Nanobody recognition of a copper chaperone/mercuric ion binding protein

The target was a copper chaperone/mercuric ion binding protein from Actinomycetota.

Target sequence: MTTTTCSVPEVSCETCKNAIEGAVGQVAGVAAVEVDVPAKTVTVRHDDRVGPDQLVEVIEDQGYDVAGHR

Starting nanobody, numbered sequentially rather than by an antibody scheme: EVQLVESGGGLVQPGGSLRLSCAASGFTSGLHLMSWVRQAPGKGLEWVATINSRSTTIDYVDSVKGRFTISRDNAKKSLYLQMNSLRAEDTAVYYCAKTHRLGGELDFAYRGQGTLVTVSS

Here is the predicted structure of the unmutated complex.
């Protein structure tokens, strides 16, 4: 299991969080997703099937810019 | 900040066609999900179509399926709406919007000033 944390500055509300968690949570190989609205982060626990670029694309498809990941 | 400017509206007869354009300028790096929305006289905003940054996910409101085509050119920072087989009920101000998904809904608050489309005999 790997943890990837994406910086998503546009996350500002619970409905933003719900959209991102719903979309990321449906990716095969994702075990958990947490959006921290005050910190503007999306933290994802996942296995080797999931790459950071894939997570960035899923978040972007919800309309949110991804500033980086670690 | 991104600025969105719509163009291509005008007067057209029923059955006619128009192509709307939206030019984005300024800081355009965050234009991932884009939509066309419209507002008929005396009515609220109606979502028309949405396209993601890679043009791989495209959705339309049922009333325009088969008649309207959304497209984008990321190199030109432009969004387009080809409108064919226009009907009187398509009369509206059309807006280009930077879109966020909010739960099961879309946010259209960030949009240009619009372009008027009038479909009339």
């Amino acid at each position: 299991m790997t943890t990837t944390t994406c910086s998503v500055p546009e996350v500002s509300c619970e409905t933003c969080k719900n959209a991102i968690e719903g979309a990321v949570g449906q990716v095969a190989g994702v075990a958990a997703v947490e959006v921290d609205v005050p910190a503007k982060t999306v933290t994802v626990r996942h296995d080797d099937r999931v790459g950071p670029d894939q997570l960035v694309e899923v978040i972007e498809d919800q309309g949110y810019d991804v500033a980086g990941h670690r | 900040e991104v600025q969105l400017v719509e163009s291509g509206g005008g007067l057209v007869q029923p059955g006619g066609s128009l192509r709307l354009s939206c030019a984005a300028s300024g800081f355009t790096s965050g234009l991932h999900l884009m939509s066309w929305v419209r507002q008929a006289p005396g009515k609220g905003l109606e979502w028309v179509a949405t396209i993601n940054s890679r043009s791989t996910t495209i959705d339309y409101v049922d009333s325009v399926k088969g008649r309207f085509t959304i497209s984008r050119d990321n190199a030109k920072k432009s969004l387009y709406l080809q409108m064919n087989s226009l009907r009187a009920e398509d009369t509206a101000v059309y807006y280009c919007a930077k879109t966020h998904r909010l739960g099961g809904e879309l946010d259209f608050a960030y949009r240009g000033q619009g372009t008027l489309v009038t479909v009339s005999s």

Every structure and outcome described here was computed, and none rests on a binding measurement.

The first design made two mutations in the starting nanobody, p.His32Asn + p.Gly104Pro. His32, in the binder's CDR1 loop, lay against target Glu60 and Asp65 and hydrogen-bonded to the latter, while Gly104 in CDR3 had no lasting contact. Predicted affinity decreased, so the starting sequence remained the reference, the best design so far and the parent of the next. The variant could not be placed reliably on the target. Asparagine may have fitted the acidic patch less well, or proline may have distorted CDR3.

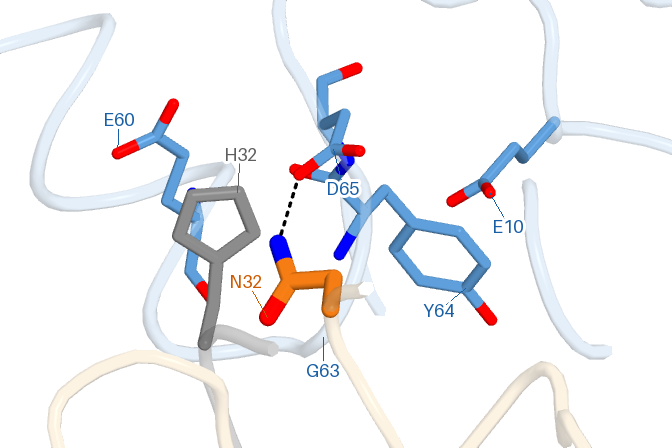
The p.His32Asn site, with the old side chain in gray, the new one in orange and target residues, including Glu60 and Asp65, in blue. These views use one predicted model apiece and draw its polar contacts as dashes; a bond that most other predictions lack is treated as absent in the text.

In CDR2, p.Asn52Met replaced an asparagine that hydrogen-bonded to target Asp61. The mutation was predicted to impair binding and left the geometry of the complex uncertain. A methionine side chain cannot donate a hydrogen bond to a carboxylate, which probably accounted for the loss.

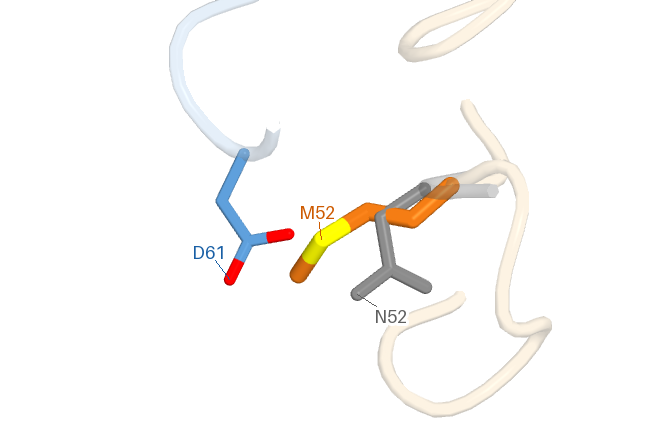
The p.Asn52Met site beside target Asp61.

The mutation p.Leu102Gly removed a CDR3 side chain that rested on Thr15 and Cys16 in a target helix. Predicted affinity was essentially unchanged, and the reference kept its leucine. Gly102 formed a backbone hydrogen bond to target Thr15, while neighboring binder Gly103 lost its own. A more flexible loop may have rearranged enough to offset the missing side chain.

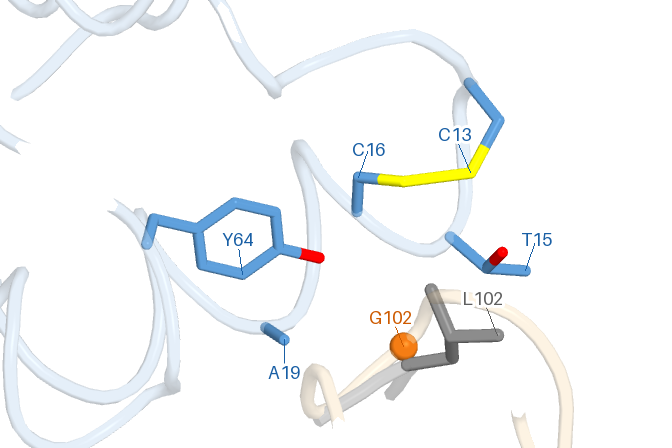
The p.Leu102Gly site with target Cys13, Thr15 and Cys16.

With p.His32Tyr, a larger ring replaced the binder histidine facing target Glu60 and Asp65. The modelled interaction became much weaker, and no dependable binding arrangement emerged. Tyrosine can donate a hydrogen bond, but its hydroxyl lies farther from the backbone than either histidine ring nitrogen, so it may have overshot the aspartate or crowded the site.

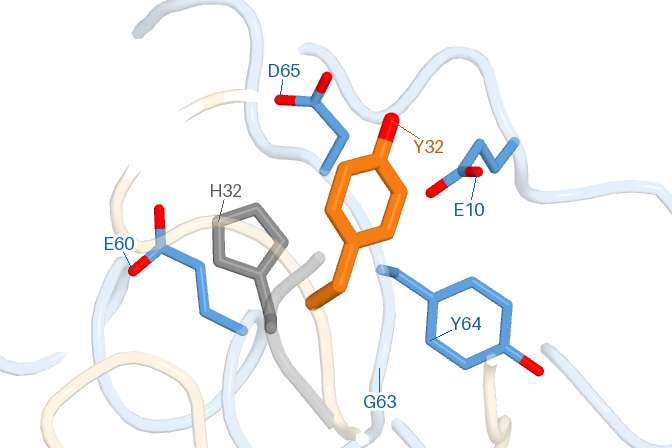
The p.His32Tyr site with target Glu60, Gly63 and Asp65.

The design p.Asn52Arg + p.Gly103Ile changed both the CDR2 partner of target Asp61 and the CDR3 glycine whose backbone bonded to that of target Thr15. Predicted affinity fell, and the new contacts could not be assigned with confidence. Arginine may have been too long despite its complementary charge, or isoleucine may have restricted the loop's backbone.

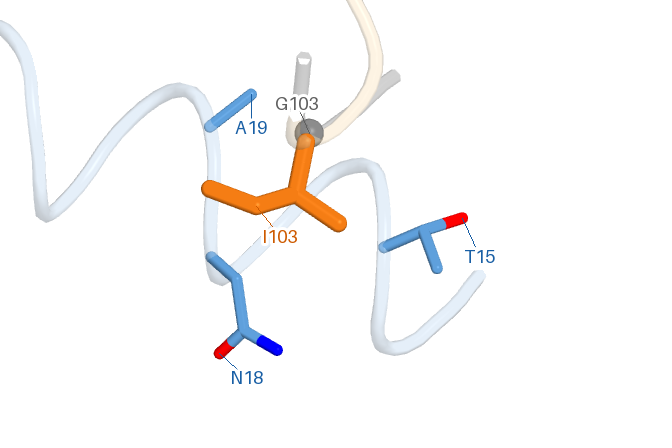
The p.Gly103Ile site with target Thr15, Asn18 and Ala19.

Next, p.Leu33Glu put a carboxylate in place of the CDR1 leucine covering target Gly63. This was predicted to impair binding severely, and the nanobody had no well-defined position. Glycine leaves its backbone exposed for a nonpolar group to lie against. Glutamate probably gave up that fit while bringing negative charge toward an already acidic surface.

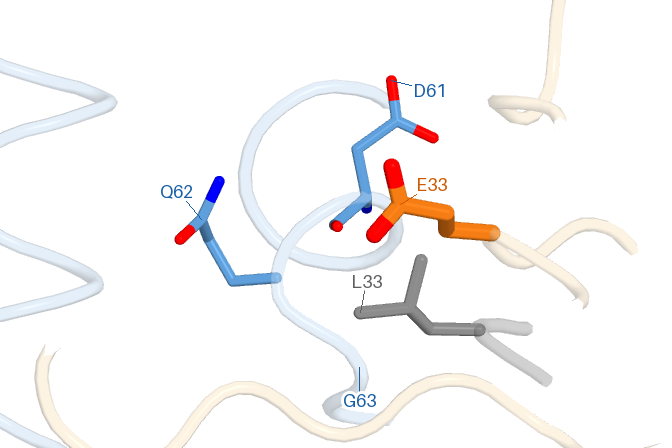
The p.Leu33Glu site with target Asp61, Gln62 and Gly63.

The mutation p.Gly30Ser added a small polar side chain at a CDR1 position that had no persistent contact with the target. Predicted affinity increased, and this design became the reference. Ser30 now lay against target Asp65, which binder His32 also engaged. It probably extended the contact surface, and replacing glycine may also have steadied the loop.

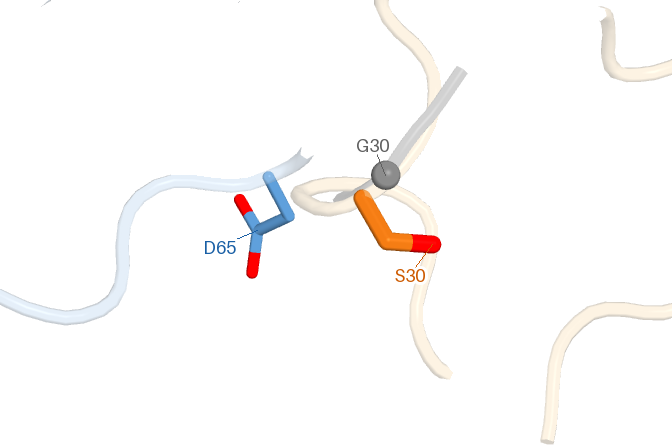
The p.Gly30Ser site beside target Asp65.

On that background, p.Arg101Ser + p.Leu102Lys altered adjacent CDR3 residues. Arg101 touched target Ala19 and Gln62 and used its backbone to hydrogen-bond with Gln62 and Tyr64, while binder Leu102 covered target Thr15 and Cys16. The modelled interaction weakened greatly. Ser101 kept the backbone bonds and made a side-chain bond to target Gln62 but no longer reached Ala19, and Lys102 retained the leucine's partners. Either the lost packing or a charge in a formerly nonpolar contact could have been responsible.

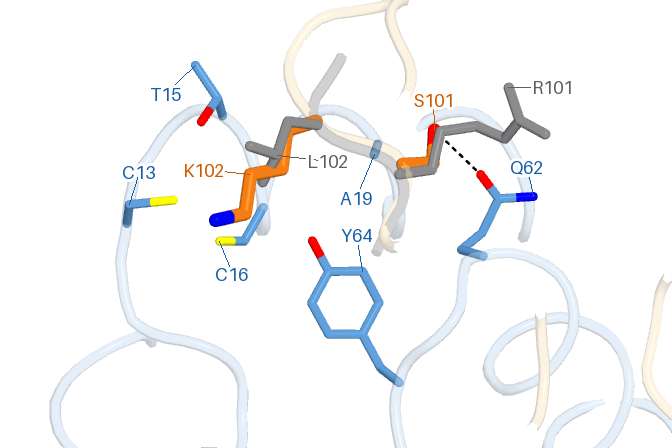
The p.Arg101Ser + p.Leu102Lys sites with target Thr15, Cys16, Ala19, Gln62 and Tyr64.

In CDR1, p.Ser29Tyr enlarged a serine that only grazed target Asp65. Predicted affinity dropped sharply, with no trustworthy model of the complex. So marginal a contact did little to explain the loss, although the loop may have needed a small residue to hold its shape.

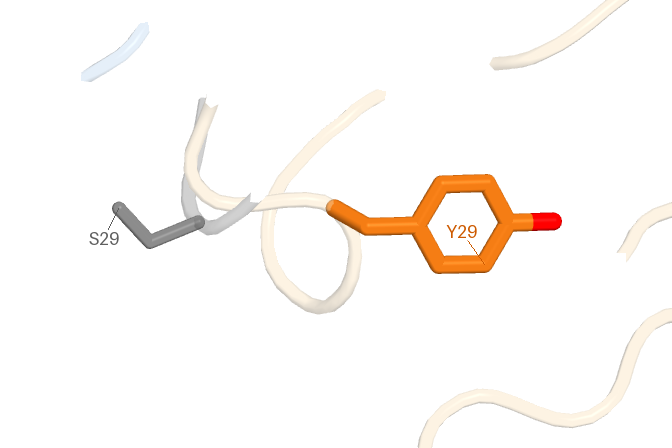
The p.Ser29Tyr site, with the variant superimposed on the earlier design's pose.

The mutation p.Arg54Tyr replaced a CDR2 arginine that formed salt bridges with Glu57 and Asp61 on a target helix. It was predicted to impair binding greatly, and the binder's placement became uncertain. Neutral tyrosine cannot form salt bridges, so lost charge complementarity was the likely cause.

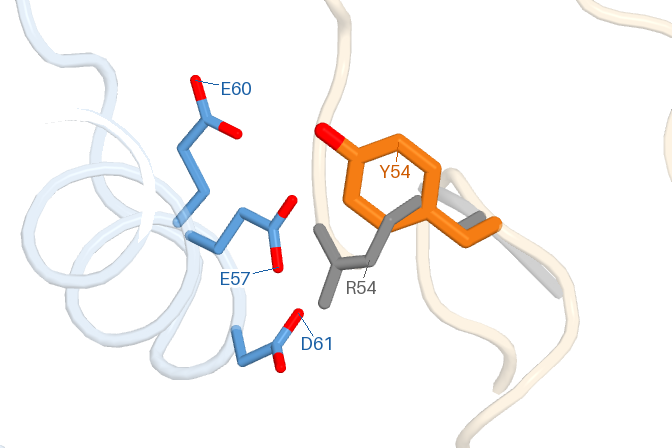
The p.Arg54Tyr variant superimposed on the earlier design's pose, with target Glu57, Glu60 and Asp61.

In p.His32Arg + p.Leu102Tyr, the residues replaced were the histidine against target Glu60, Gly63 and Asp65 and the leucine against target Thr15 and Cys16. The modelled interaction became far weaker, and no reliable contacts could be read. Either larger side chain may have crowded the interface. Adding positive charge near the target's acids was not enough in this combination.

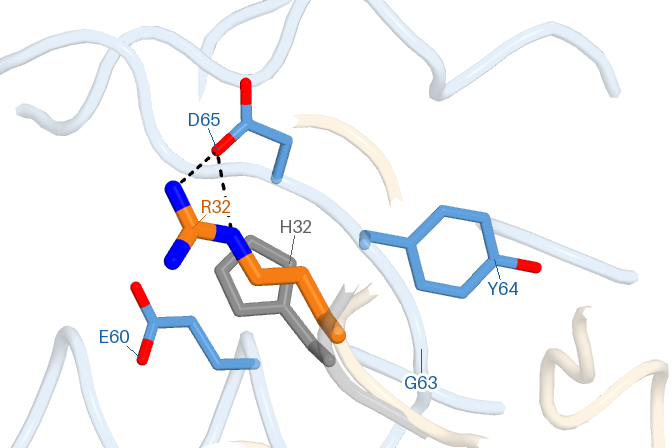
The p.His32Arg site with target Glu60, Gly63 and Asp65.

The mutation p.Ser29Thr added a methyl group to the CDR1 serine that brushed target Asp65. Predicted affinity decreased steeply. Thr29 made no consistent contact with the target, a change too small to explain the outcome. Together with the tyrosine result, this suggested that serine mattered to the conformation of the loop.

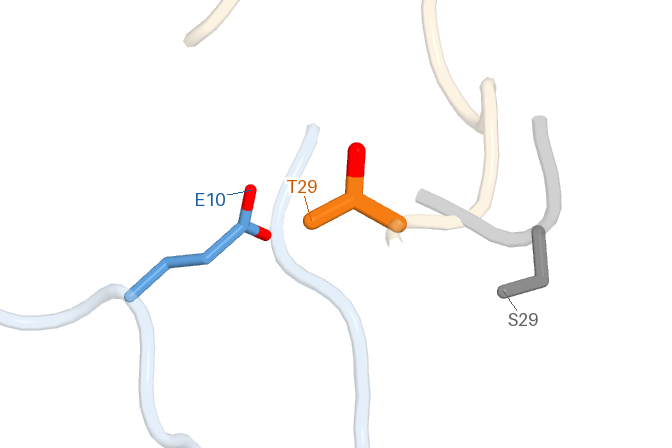
The p.Ser29Thr site and target Glu10, with the previous binder superimposed on the new pose.

The design p.Ser30Phe + p.Lys98Tyr put aromatic rings in place of the CDR1 serine beside target Asp65 and the CDR3 lysine that formed a salt bridge with target Glu10. The pair was predicted to impair binding severely and gave no convincing complex. Loss of the charge pair was a plausible cause, but so was excess bulk at binder position 30.

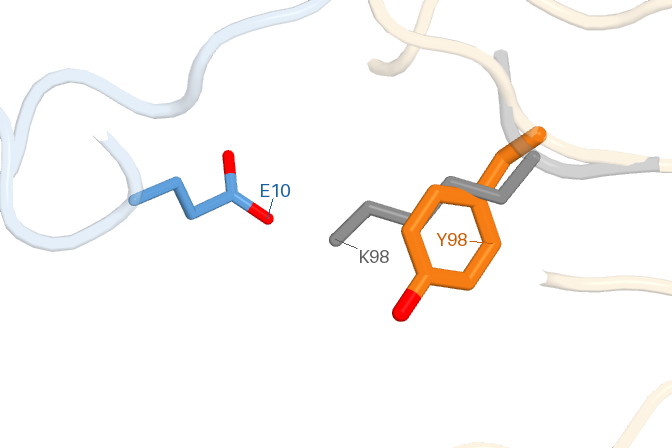
The p.Lys98Tyr site and target Glu10, with the variant superimposed on the earlier design's pose.

With p.Leu102Val, the CDR3 side chain on target Thr15 and Cys16 was shortened. The modelled interaction got much weaker. Val102 still touched the threonine but no longer reached the cysteine. Since glycine had been tolerated here, lost packing alone was an unlikely explanation. Valine branches close to the backbone and may have prevented the adjustment open to glycine.

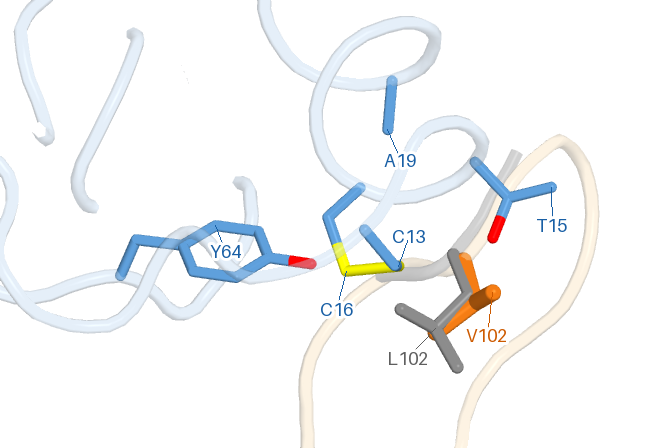
The p.Leu102Val site with target Cys13, Thr15 and Cys16.

The mutation p.His100Met replaced a CDR3 histidine that lay on target Gly63 and Tyr64 and hydrogen-bonded to Glu10 and the Gly63 backbone. It was predicted to improve binding and joined Ser30 in the reference. Met100 kept the packing without the hydrogen bonds, and binder His32 lost touch with target Gly63. The histidine's bonds may not have repaid the cost of stripping water from its ring, making a nonpolar side chain the better match.

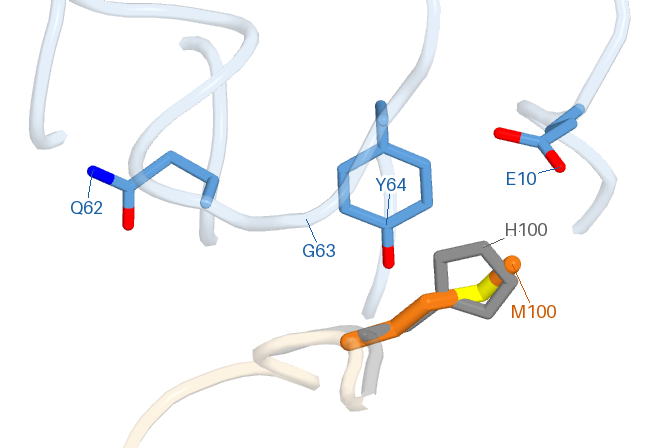
The p.His100Met site with target Glu10, Gly63 and Tyr64.

Two binder threonines changed in p.Thr56Gly + p.Thr99Ser. Thr56 in CDR2 had no stable target contact, and Thr99 in CDR3 only skimmed target Gln62 and Gly63. Predicted affinity fell sharply, and the binding mode was unresolved. The contacts offered no clear explanation, though either threonine may have supported its loop.

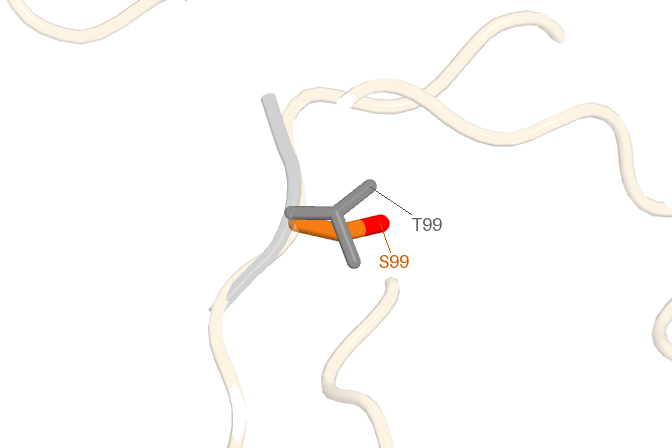
Close-up of the binder's p.Thr99Ser site.

The mutation p.Ser55Arg introduced a positive charge at a CDR2 position that did not regularly touch the target. The modelled interaction weakened greatly. Arg55 found no steady partner either, so the cause was not apparent at the interface. An acidic target evidently did not favor every added arginine.

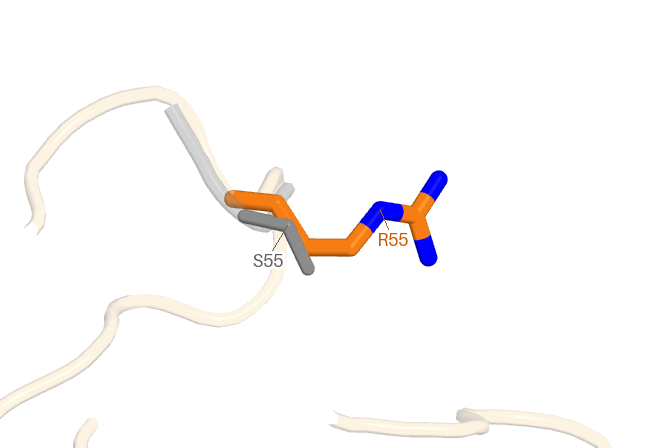
Close-up of the binder's p.Ser55Arg site.

In CDR3, p.Met100Tyr exchanged the methionine on target Gly63 and Tyr64 for a phenolic ring. Predicted affinity decreased, and methionine stayed in the reference. Tyr100 kept those partners and both touched and hydrogen-bonded to target Glu10, while binder His32 regained target Gly63. As with histidine, burying a polar group may have cost more than its bond returned.

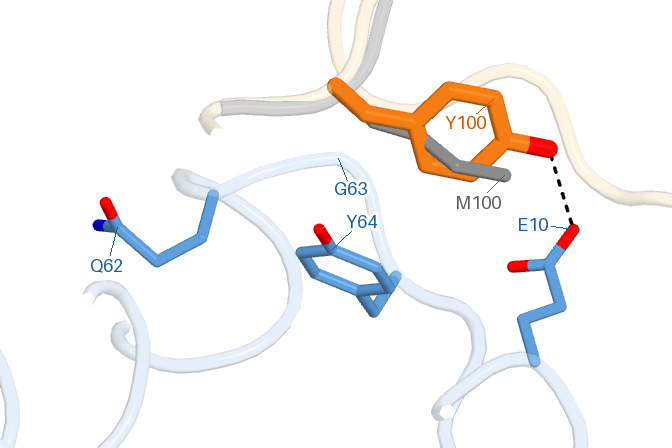
The p.Met100Tyr site with target Glu10, Gly63 and Tyr64.

The design p.Met100Phe + p.Arg101Gln changed the same methionine along with the adjacent arginine, which lay against target Ala19 and Gln62 and hydrogen-bonded to Gln62 and Tyr64. The modelled interaction got stronger, and both mutations entered the reference. Phe100 contacted target Glu10, Gly63 and Tyr64. Gln101 preserved the arginine's packing and backbone bonds, though not its additional bond to target Gln62. Binder His32 again touched target Gly63, while binder Gly103 lost its bond to target Thr15. Phenylalanine may have supplied tyrosine's broad surface without the burden of a hydroxyl, but neither mutation was tested alone, so the gain could not be assigned to either.

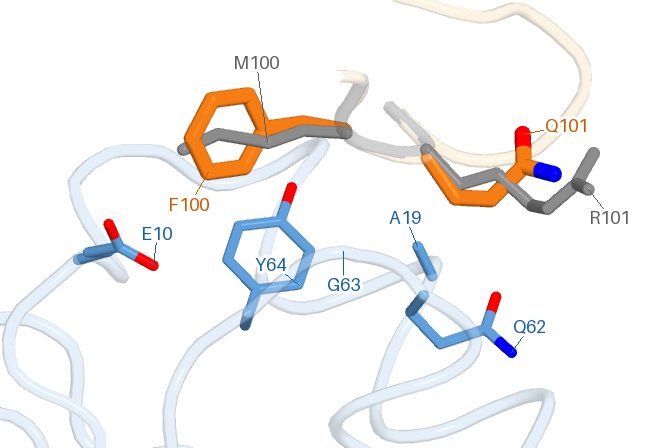
The p.Met100Phe + p.Arg101Gln sites with target Glu10, Ala19, Gln62, Gly63 and Tyr64.

This was the best design overall. It differed from the start by p.Gly30Ser + p.His100Phe + p.Arg101Gln, and had a much higher predicted affinity and a confidently modelled interface.

Final sequence: EVQLVESGGGLVQPGGSLRLSCAASGFTSSLHLMSWVRQAPGKGLEWVATINSRSTTIDYVDSVKGRFTISRDNAKKSLYLQMNSLRAEDTAVYYCAKTFQLGGELDFAYRGQGTLVTVSS

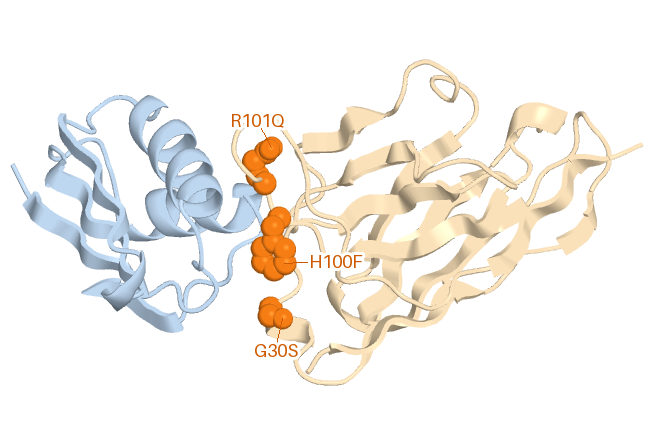
The final complex, with the target in pale blue, the binder in pale orange and side chains that differ from the start as orange spheres.

Taken together, the predictions favored a binder that met the target's acidic residues with well-placed polar partners: Arg54 at target Glu57 and Asp61, Asn52 at target Asp61, His32 and the small Ser30 at target Asp65, and Lys98 at target Glu10, although the lysine was never changed alone. Around target Gly63 and Tyr64 they favored nonpolar side chains, with leucine at binder position 33 and, at position 100, methionine or a phenylalanine accompanied by Gln101. The favored designs also kept the backbone bonds from binder position 101 to target Gln62 and Tyr64, with a side chain long enough to reach Ala19. Against target Thr15 and Cys16, binder position 102 accepted leucine or glycine but not valine.

The predictions argued against negative charge at binder position 33, bulkier residues at 32, and loss of the hydrogen-bond donor at 52 or the positive charge at 54. A polar group at position 100 was disfavored even when it bonded to target Glu10. They also favored leaving binder Ser29, Ser55 and the Thr56 and Thr99 pair alone, since changes there brought large predicted losses despite little or no direct contact with the target.